# Mutating a minibinder against an archaeal phosphohydrolase

The target is a metal dependent phosphohydrolase from Archaea.

Target sequence: MEGVVAEARRVARESLGSDFDHGYPHVERVRKWAWEIVREEGLKVDPLVLDLSVYLHDVGRVIGEPHAYYSAVFAAGFLRRWGLDDAVVEKVVNAIEYHSFSYSRSKKVWPMSTEALVLSDADKLDALGVVGFLRVFAYNWKTGGSMDDIIRHFHEKIFRLKDLMHFSYSKRKAEELTSRVERVVKELVEELSSSGKES

Starting binder: MARIFFKFLKFFRKFLNSDGFSEEEFNRAFIRFEVMQTILEYMIEETGDEEARREYERDLEELREVEEEIKEKARR

This is the structural model for those sequences.
Amino acid sequence: MEGVVAEARRVARESLGSDFDHGYPHVERVRKWAWEIVREEGLKVDPLVLDLSVYLHDVGRVIGEPHAYYSAVFAAGFLRRWGLDDAVVEKVVNAIEYHSFSYSRSKKVWPMSTEALVLSDADKLDALGVVGFLRVFAYNWKTGGSMDDIIRHFHEKIFRLKDLMHFSYSKRKAEELTSRVERVVKELVEELSSSGKES
Amino acid sequence: MARIFFKFLKFFRKFLNSDGFSEEEFNRAFIRFEVMQTILEYMIEETGDEEARREYERDLEELREVEEEIKEKARR
Repeated sequence: MEGVVAEARRVARESLGSDFDHGYPHVERVRKWAWEIVREEGLKVDPLVLDLSVYLHDVGRVIGEPHAYYSAVFAAGFLRRWGLDDAVVEKVVNAIEYHSFSYSRSKKVWPMSTEALVLSDADKLDALGVVGFLRVFAYNWKTGGSMDDIIRHFHEKIFRLKDLMHFSYSKRKAEELTSRVERVVKELVEELSSSGKES
Repeated sequence: MARIFFKFLKFFRKFLNSDGFSEEEFNRAFIRFEVMQTILEYMIEETGDEEARREYERDLEELREVEEEIKEKARR
């Protein structure tokens, strides 16, 4: 068990690389959020299921979208080769599929476990606050998104993530972090409008 | 060639065309190969669609050929 978690971490670290927005640093921040939620809510979780779900949830980004699907497929194949119990594999696969709102809704994936709920909340918390602000811009500069598209993305998705939280602790943190990112986006829009008026 | 595999081909060809590469770059290439191989093997096992299976099998074969090219380059 200890060996499989270490290997999952290594695969995530090496396959995703060091990018701030969607690389291994994101995975580590999600892990910190996940265990903070568990602690603050007094939840009972299987540490094996939770850590495997966290480490493997984004590995499918190596392939592309839908990354939740490819991450789940990898997890199934990888964990079966390690001989893990089918119940553990199913929970990890479910948690990974569920963590993506768009994917889980389109495929009618329902959470099987507390670990799935924790991963979902933890992943969304990393999209908020000043960290989330930087992630959005780091990603969009690599993929060519326009400023208008970026600002729309904040309003249509990022500012709504707090409403998808499953735990009271997660909701409180999400509200705090949403307020922070809202302030930064507002200041950005105001500065851009002032520059436009001067030209 | 599958749309998914194109992204891996682009990454691996950058590696093949370089005159120098770090140990880190080499390790990342092979871990990403391992990820893609695991995914393709699972999809081959699970699909009931024979046409899709044949396509995945062709993608897996090509991925393995590119891996051998990278190994040969690393030995030189």

Every structure and binding outcome here is a computer prediction, not a measurement.

## I31M and V35I

On the binder's second helix, I31 rests against target V11, E14 and S15, and V35 against target V59 and F74. As a result of I31M and V35I, predicted affinity rises.

M31 keeps the same partners, while I35 trades target V59 for V11, V62 and I63 and retains F74. The larger isoleucine may fill this hydrophobic patch better, though neither mutation is tested alone. This variant becomes the reference, the design that subsequent variants build on and are compared with.

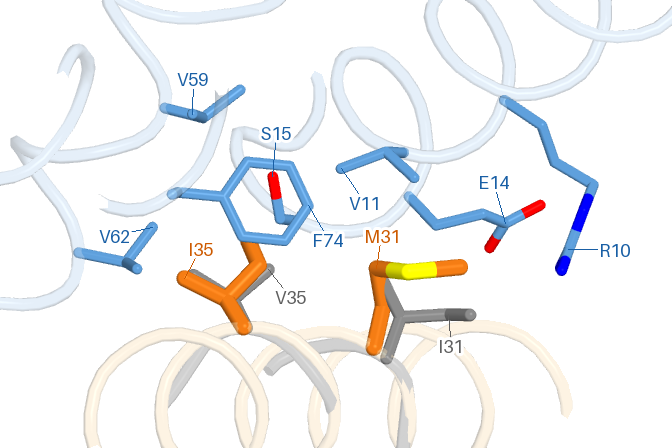
V35I and I31M, with old side chains gray and new ones orange, near target V11, E14, V62 and F74 in blue. Dashes in these pictures mark polar contacts in a single prediction; the text follows the consensus of the predictions, so the two can differ.

## I4V and L63A

Binder I4, on the first helix, touches target I63 and Y70; binder L63, on the third, has no lasting target contact. I4V and L63A are predicted to leave binding about as tight, so the reference stands.

V4 only grazes target I63, suggesting that full packing here is dispensable.

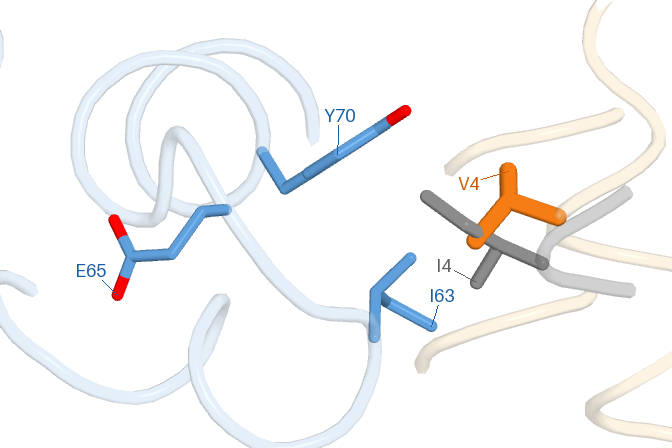
I4V beside target I63, E65 and Y70.

## R28W and E34D

On the second helix, binder R28 lies against target E14 and S15, while binder E34 brushes target F74. Compared with the reference, R28W and E34D produce looser modelled binding and are dropped.

Both new residues merely skim the old partners, and binder I4, R32 and I35 lose some packing. The bulky tryptophan may unsettle the fit, or aspartate may weaken the helix.

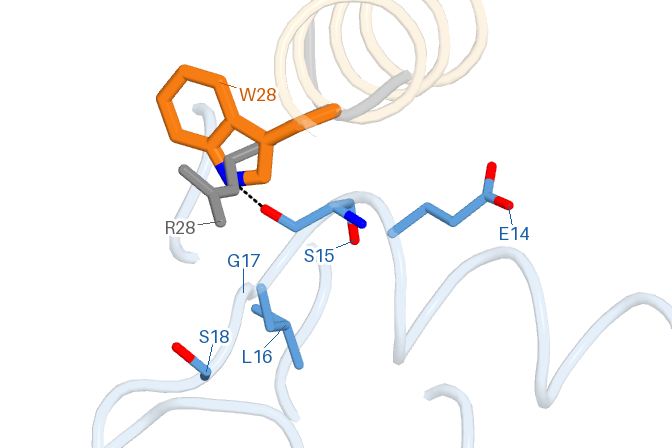
R28W beside target E14, S15 and G17.

## I4L and I39V

Binder I4 meets target I63 and Y70; I39, on the second helix, meets those plus V73 and F74. The I4L and I39V variant is predicted to bind about as well and is not kept.

L4 loses target I63, V39 loses target Y70, and binder E46 loses its salt bridge to target R80. These conservative swaps apparently preserve enough hydrophobic contact.

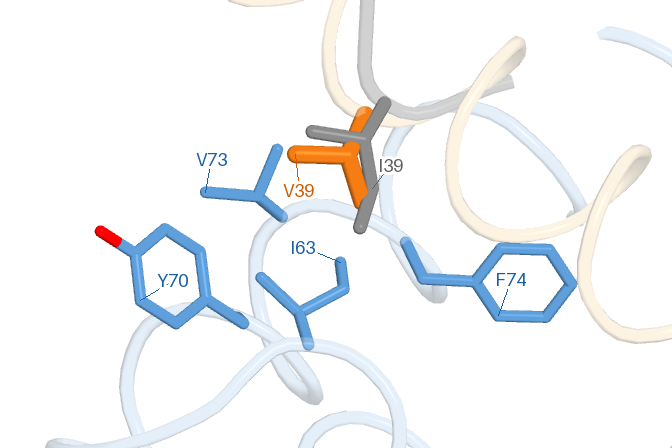
I39V among target I63, Y70, V73 and F74.

## M31Q and I35L

Binder M31 covers target V11, E14 and S15, and I35 sits among target V11, V62, I63 and F74. What M31Q and I35L produce is weaker predicted binding, so both are discarded.

Q31 adds a hydrogen bond to target R10, while L35 exchanges target V11 and V62 for V59. The new bond may not repay the cost of a more polar residue at 31 and a different shape at 35.

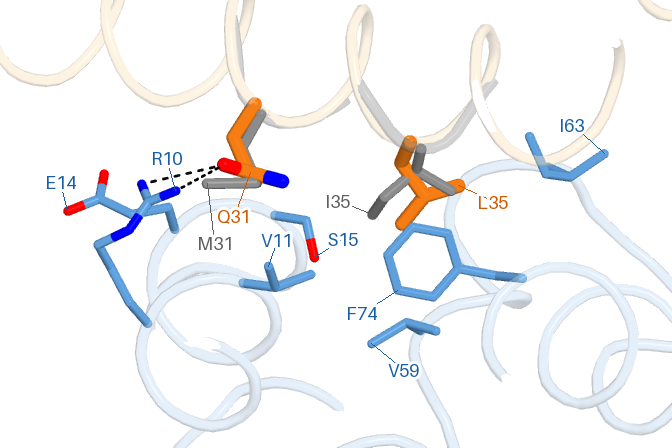
I35L and M31Q near target R10, V11, V59 and F74.

## R32F and I35Y

Binder R32 touches target S15 and V62 and hydrogen-bonds to the S15 backbone; I35 occupies the hydrophobic patch alongside. With R32F and I35Y, the computed interaction is strongly disfavoured, and the reference stays.

The binder cannot be placed reliably, so its new contacts are unknown. Tyrosine may be too large for the patch, and phenylalanine cannot supply arginine's hydrogen bond.

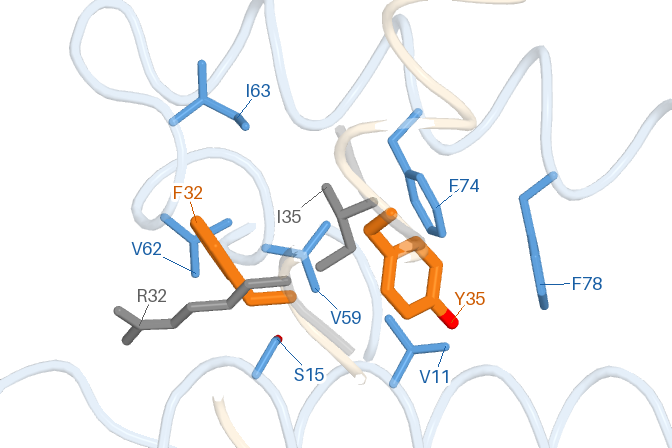
I35Y and R32F, overlaid on the earlier design's pose, near target V11, S15, V62 and F74.

## E24R and E34Q

Binder E24, on the second helix, has no stable target partner, and E34 just reaches target F74. As a result of E24R and E34Q, predicted affinity is essentially neither gained nor lost.

Neither new residue engages the target, which probably explains the indifference. Neither is kept.

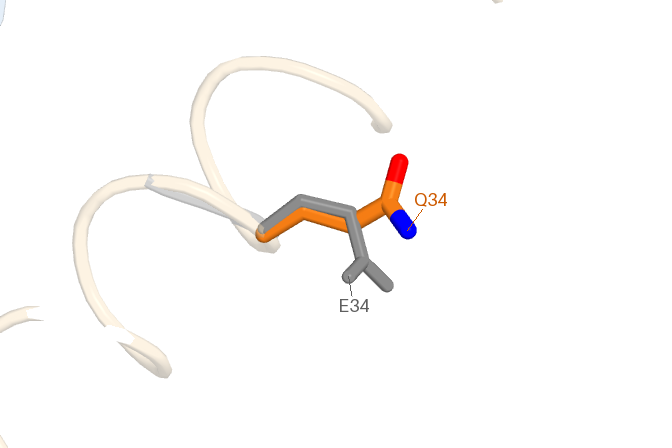
E34Q, with no target residue near enough to draw.

## E24K and R28K

Binder E24 makes no lasting contact, whereas R28 leans on target E14 and S15. E24K and R28K are expected to leave the binder holding about as tightly, and the reference is unchanged.

K24 finds no partner and K28 only grazes target E14, S15 and G17, so arginine's packing seems to matter little.

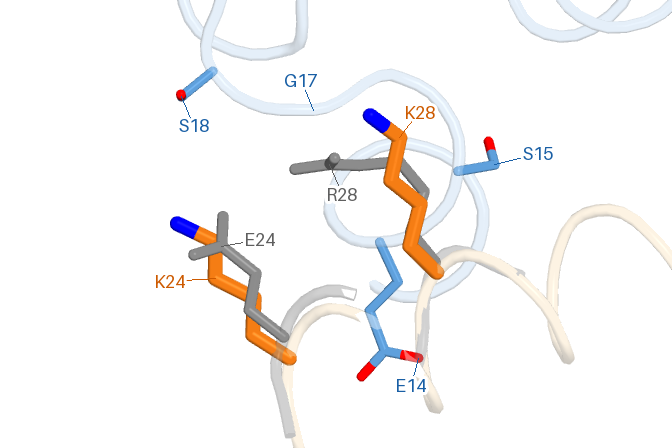
R28K and E24K with target E14, S15 and G17.

## M36I and A74S

Binder M36 touches target I63, while binder A74, on the third helix, has no steady partner. Against the reference, M36I and A74S produce roughly equivalent predicted binding and are set aside.

Neither new residue holds a contact, and binder I35 slips off target V62 and I63. The contacts do not explain why this costs so little.

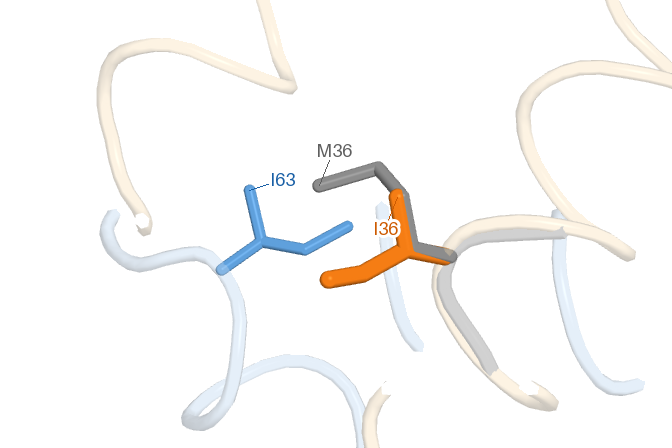
M36I near target I63.

## N27G and E34K

Binder N27 and E34 lightly brush target E14 and F74, respectively. The N27G and E34K variant binds about as well in the prediction and is not adopted.

G27 still brushes target E14, and K34 approaches the similarly charged target R10. Any repulsion seems minor, perhaps because water screens it.

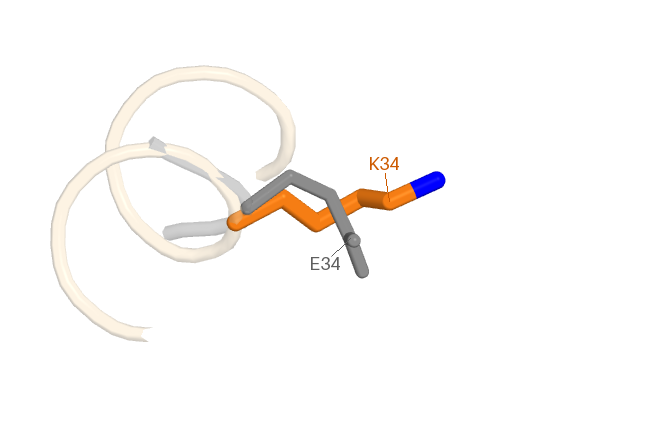
E34K, with no target residue within drawing range.

## I39W and E46K

Binder I39 nestles among target I63, Y70, V73 and F74, and E46 forms a salt bridge with target R80. What I39W and E46K produce is weaker computed binding, so the reference holds.

W39 leaves target V73 and F74 for Y69, the bridge disappears, and binder I35 and T38 lose some packing. The bridge also vanishes with I4L and I39V at no clear cost, making tryptophan's bulk the likelier cause, although the charge reversal could contribute.

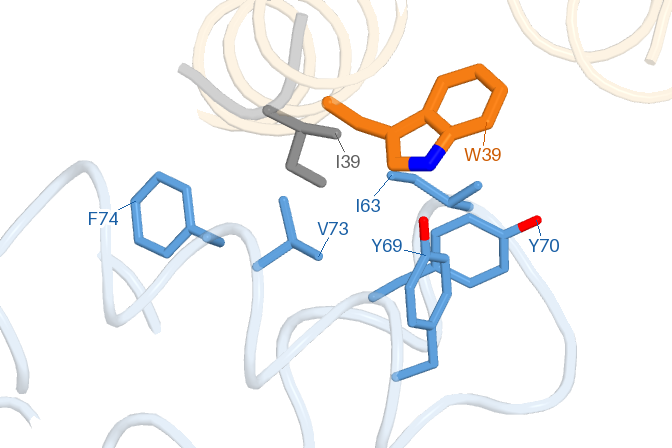
I39W among target I63, Y69, Y70, V73 and F74.

## F11K and R28S

Binder F11, on the first helix, has no persistent target contact; R28 rests on target E14 and S15. With F11K and R28S, the modelled interaction is favoured, and this variant becomes the reference.

S28 hydrogen-bonds to the backbone of target E14, while K11 stays unengaged. A small hydroxyl side chain may anchor this edge neatly, and lysine may suit the binder's own surface, but their contributions cannot be separated.

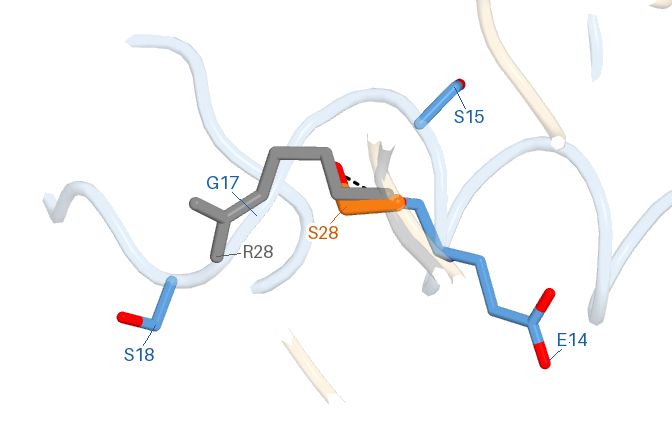
R28S beside target E14, S15 and G17.

## I4V and I35K

Binder I4 contacts target I63 and Y70, and I35 contacts target V11, V62, I63 and F74. As a result of I4V and I35K, predicted affinity falls sharply, and the variant is dropped.

No dependable binding arrangement emerges. Since I4V is tolerated alongside L63A, the likely problem is placing a charged lysine in the hydrophobic patch.

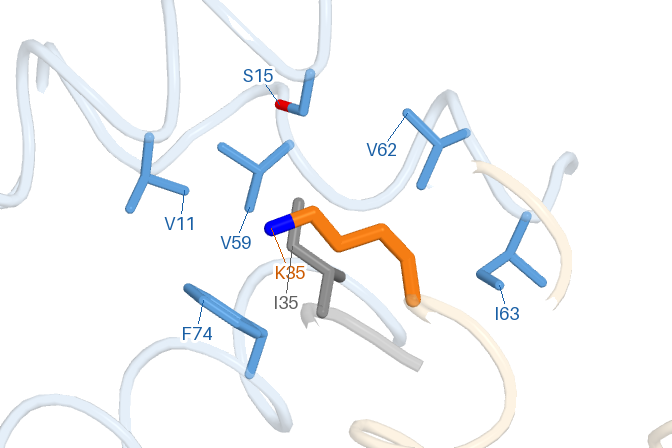
I35K with target V11, V62, I63 and F74.

## M31L and R32K

Binder M31 lies across target V11, E14 and S15; R32 touches target S15 and V62 and bonds to the S15 backbone. M31L and R32K are predicted to leave the binder less tightly bound and are not kept.

The packing partners persist, but K32 lacks the hydrogen bond. That loss, or leucine's less adaptable branched shape, could be responsible.

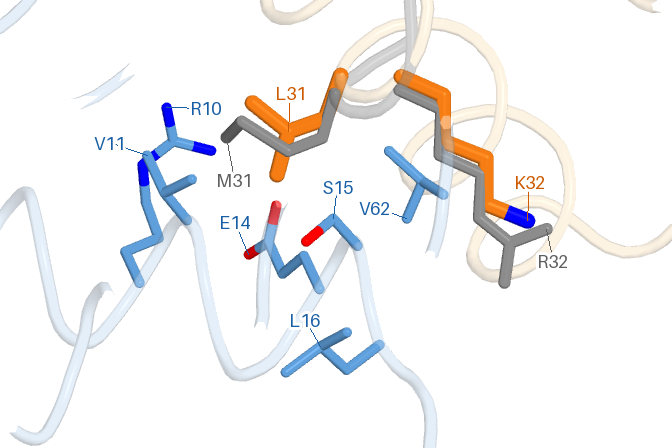
M31L and R32K near target V11, E14, S15 and V62.

## R3E and I4K

Binder R3 has no regular target partner, while I4 meets target I63 and Y70. Compared with the reference, R3E and I4K give similar computed binding and are left behind.

E3 stays unengaged. K4 keeps both partners, presumably through its hydrocarbon stem, and hydrogen-bonds to the backbone of target E65. Binder I35 loses target V62 and I63, possibly offsetting that gain.

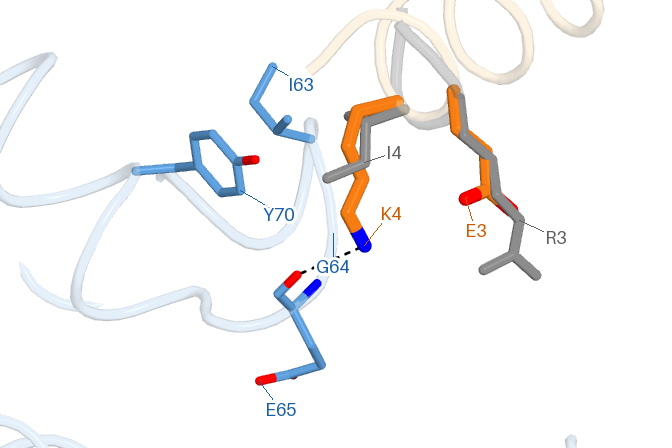
I4K and R3E near target I63, E65 and Y70.

## M43Q and E45M

Late in the second helix, binder M43 skims target Y69 and V73, and E45 forms a salt bridge with target R80 in this reference. The M43Q and E45M variant is expected to bind about as well, so the reference remains.

Q43 hydrogen-bonds to target Y69, while binder M45 and Y42 lose touch with target R80. The changes may cancel, or each may be minor.

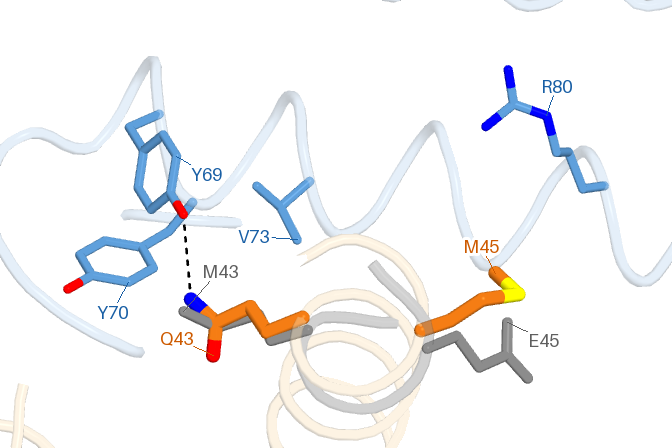
M43Q and E45M near target Y69, V73 and R80.

## I4V and F12Q

Binder I4 sits against target I63 and Y70; F12, on the same helix, has no sustained target contact. With I4V and F12Q, the predicted interaction is favoured, and both are kept.

V4 retains both partners, Q12 gains none, and binder R32 loses its hydrogen bond to target S15, so the contacts do not explain the gain. The neutral result for I4V with L63A hints at an indirect effect of F12Q, but the backgrounds differ.

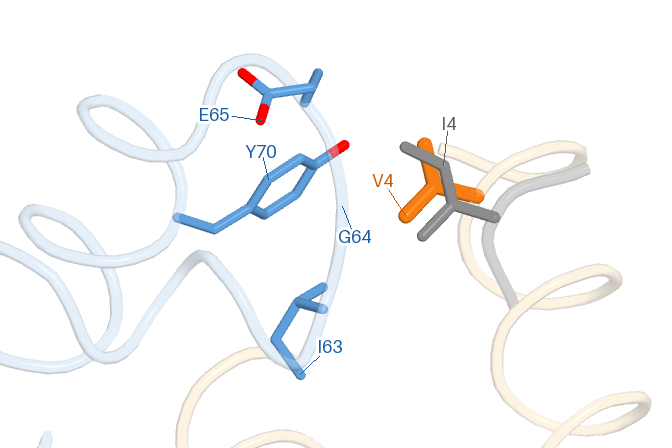
I4V beside target I63, G64, E65 and Y70.

## The resulting design

The best design carries I4V, F11K, F12Q, R28S, M31 in place of I31, and V35I. It is predicted to bind far better than the starting binder, with a confidently modelled interface.

Final binder: MARVFFKFLKKQRKFLNSDGFSEEEFNSAFMRFEIMQTILEYMIEETGDEEARREYERDLEELREVEEEIKEKARR

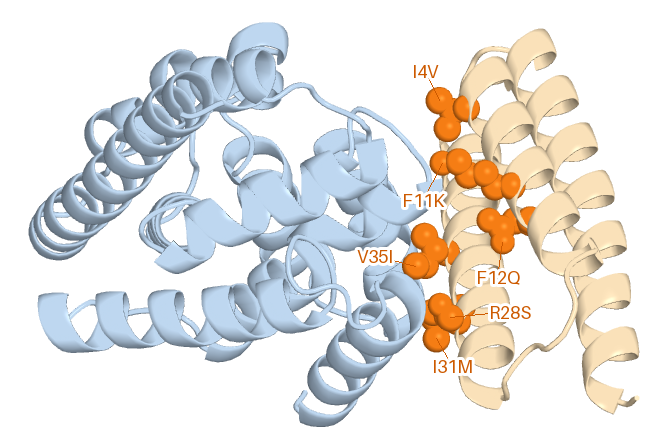
The final complex, with the target pale blue, the binder pale orange and side chains that differ from the start as orange spheres.

## What this target wants

The predictions favour a helix laying medium-sized hydrophobic side chains across target V11, I63, Y70, V73 and F74. On the binder, that means methionine at 31, isoleucine at 35, and isoleucine or valine at 39. Binder T38 and Y42 extend the interface to target R81 and R80, though neither is varied.

Around this core, the best predicted design uses serine at binder position 28 to bond to the target backbone and keeps arginine at 32. Polar residues at binder positions 11 and 12 accompany predicted gains without steady target contact. Position 4 accepts several side chains, and extra hydrogen bonds alone do not guarantee improvement.

The predictions argue against lysine at 35 and large aromatics at 28, 32, 35 or 39, with the caveat that each is tested alongside a second mutation.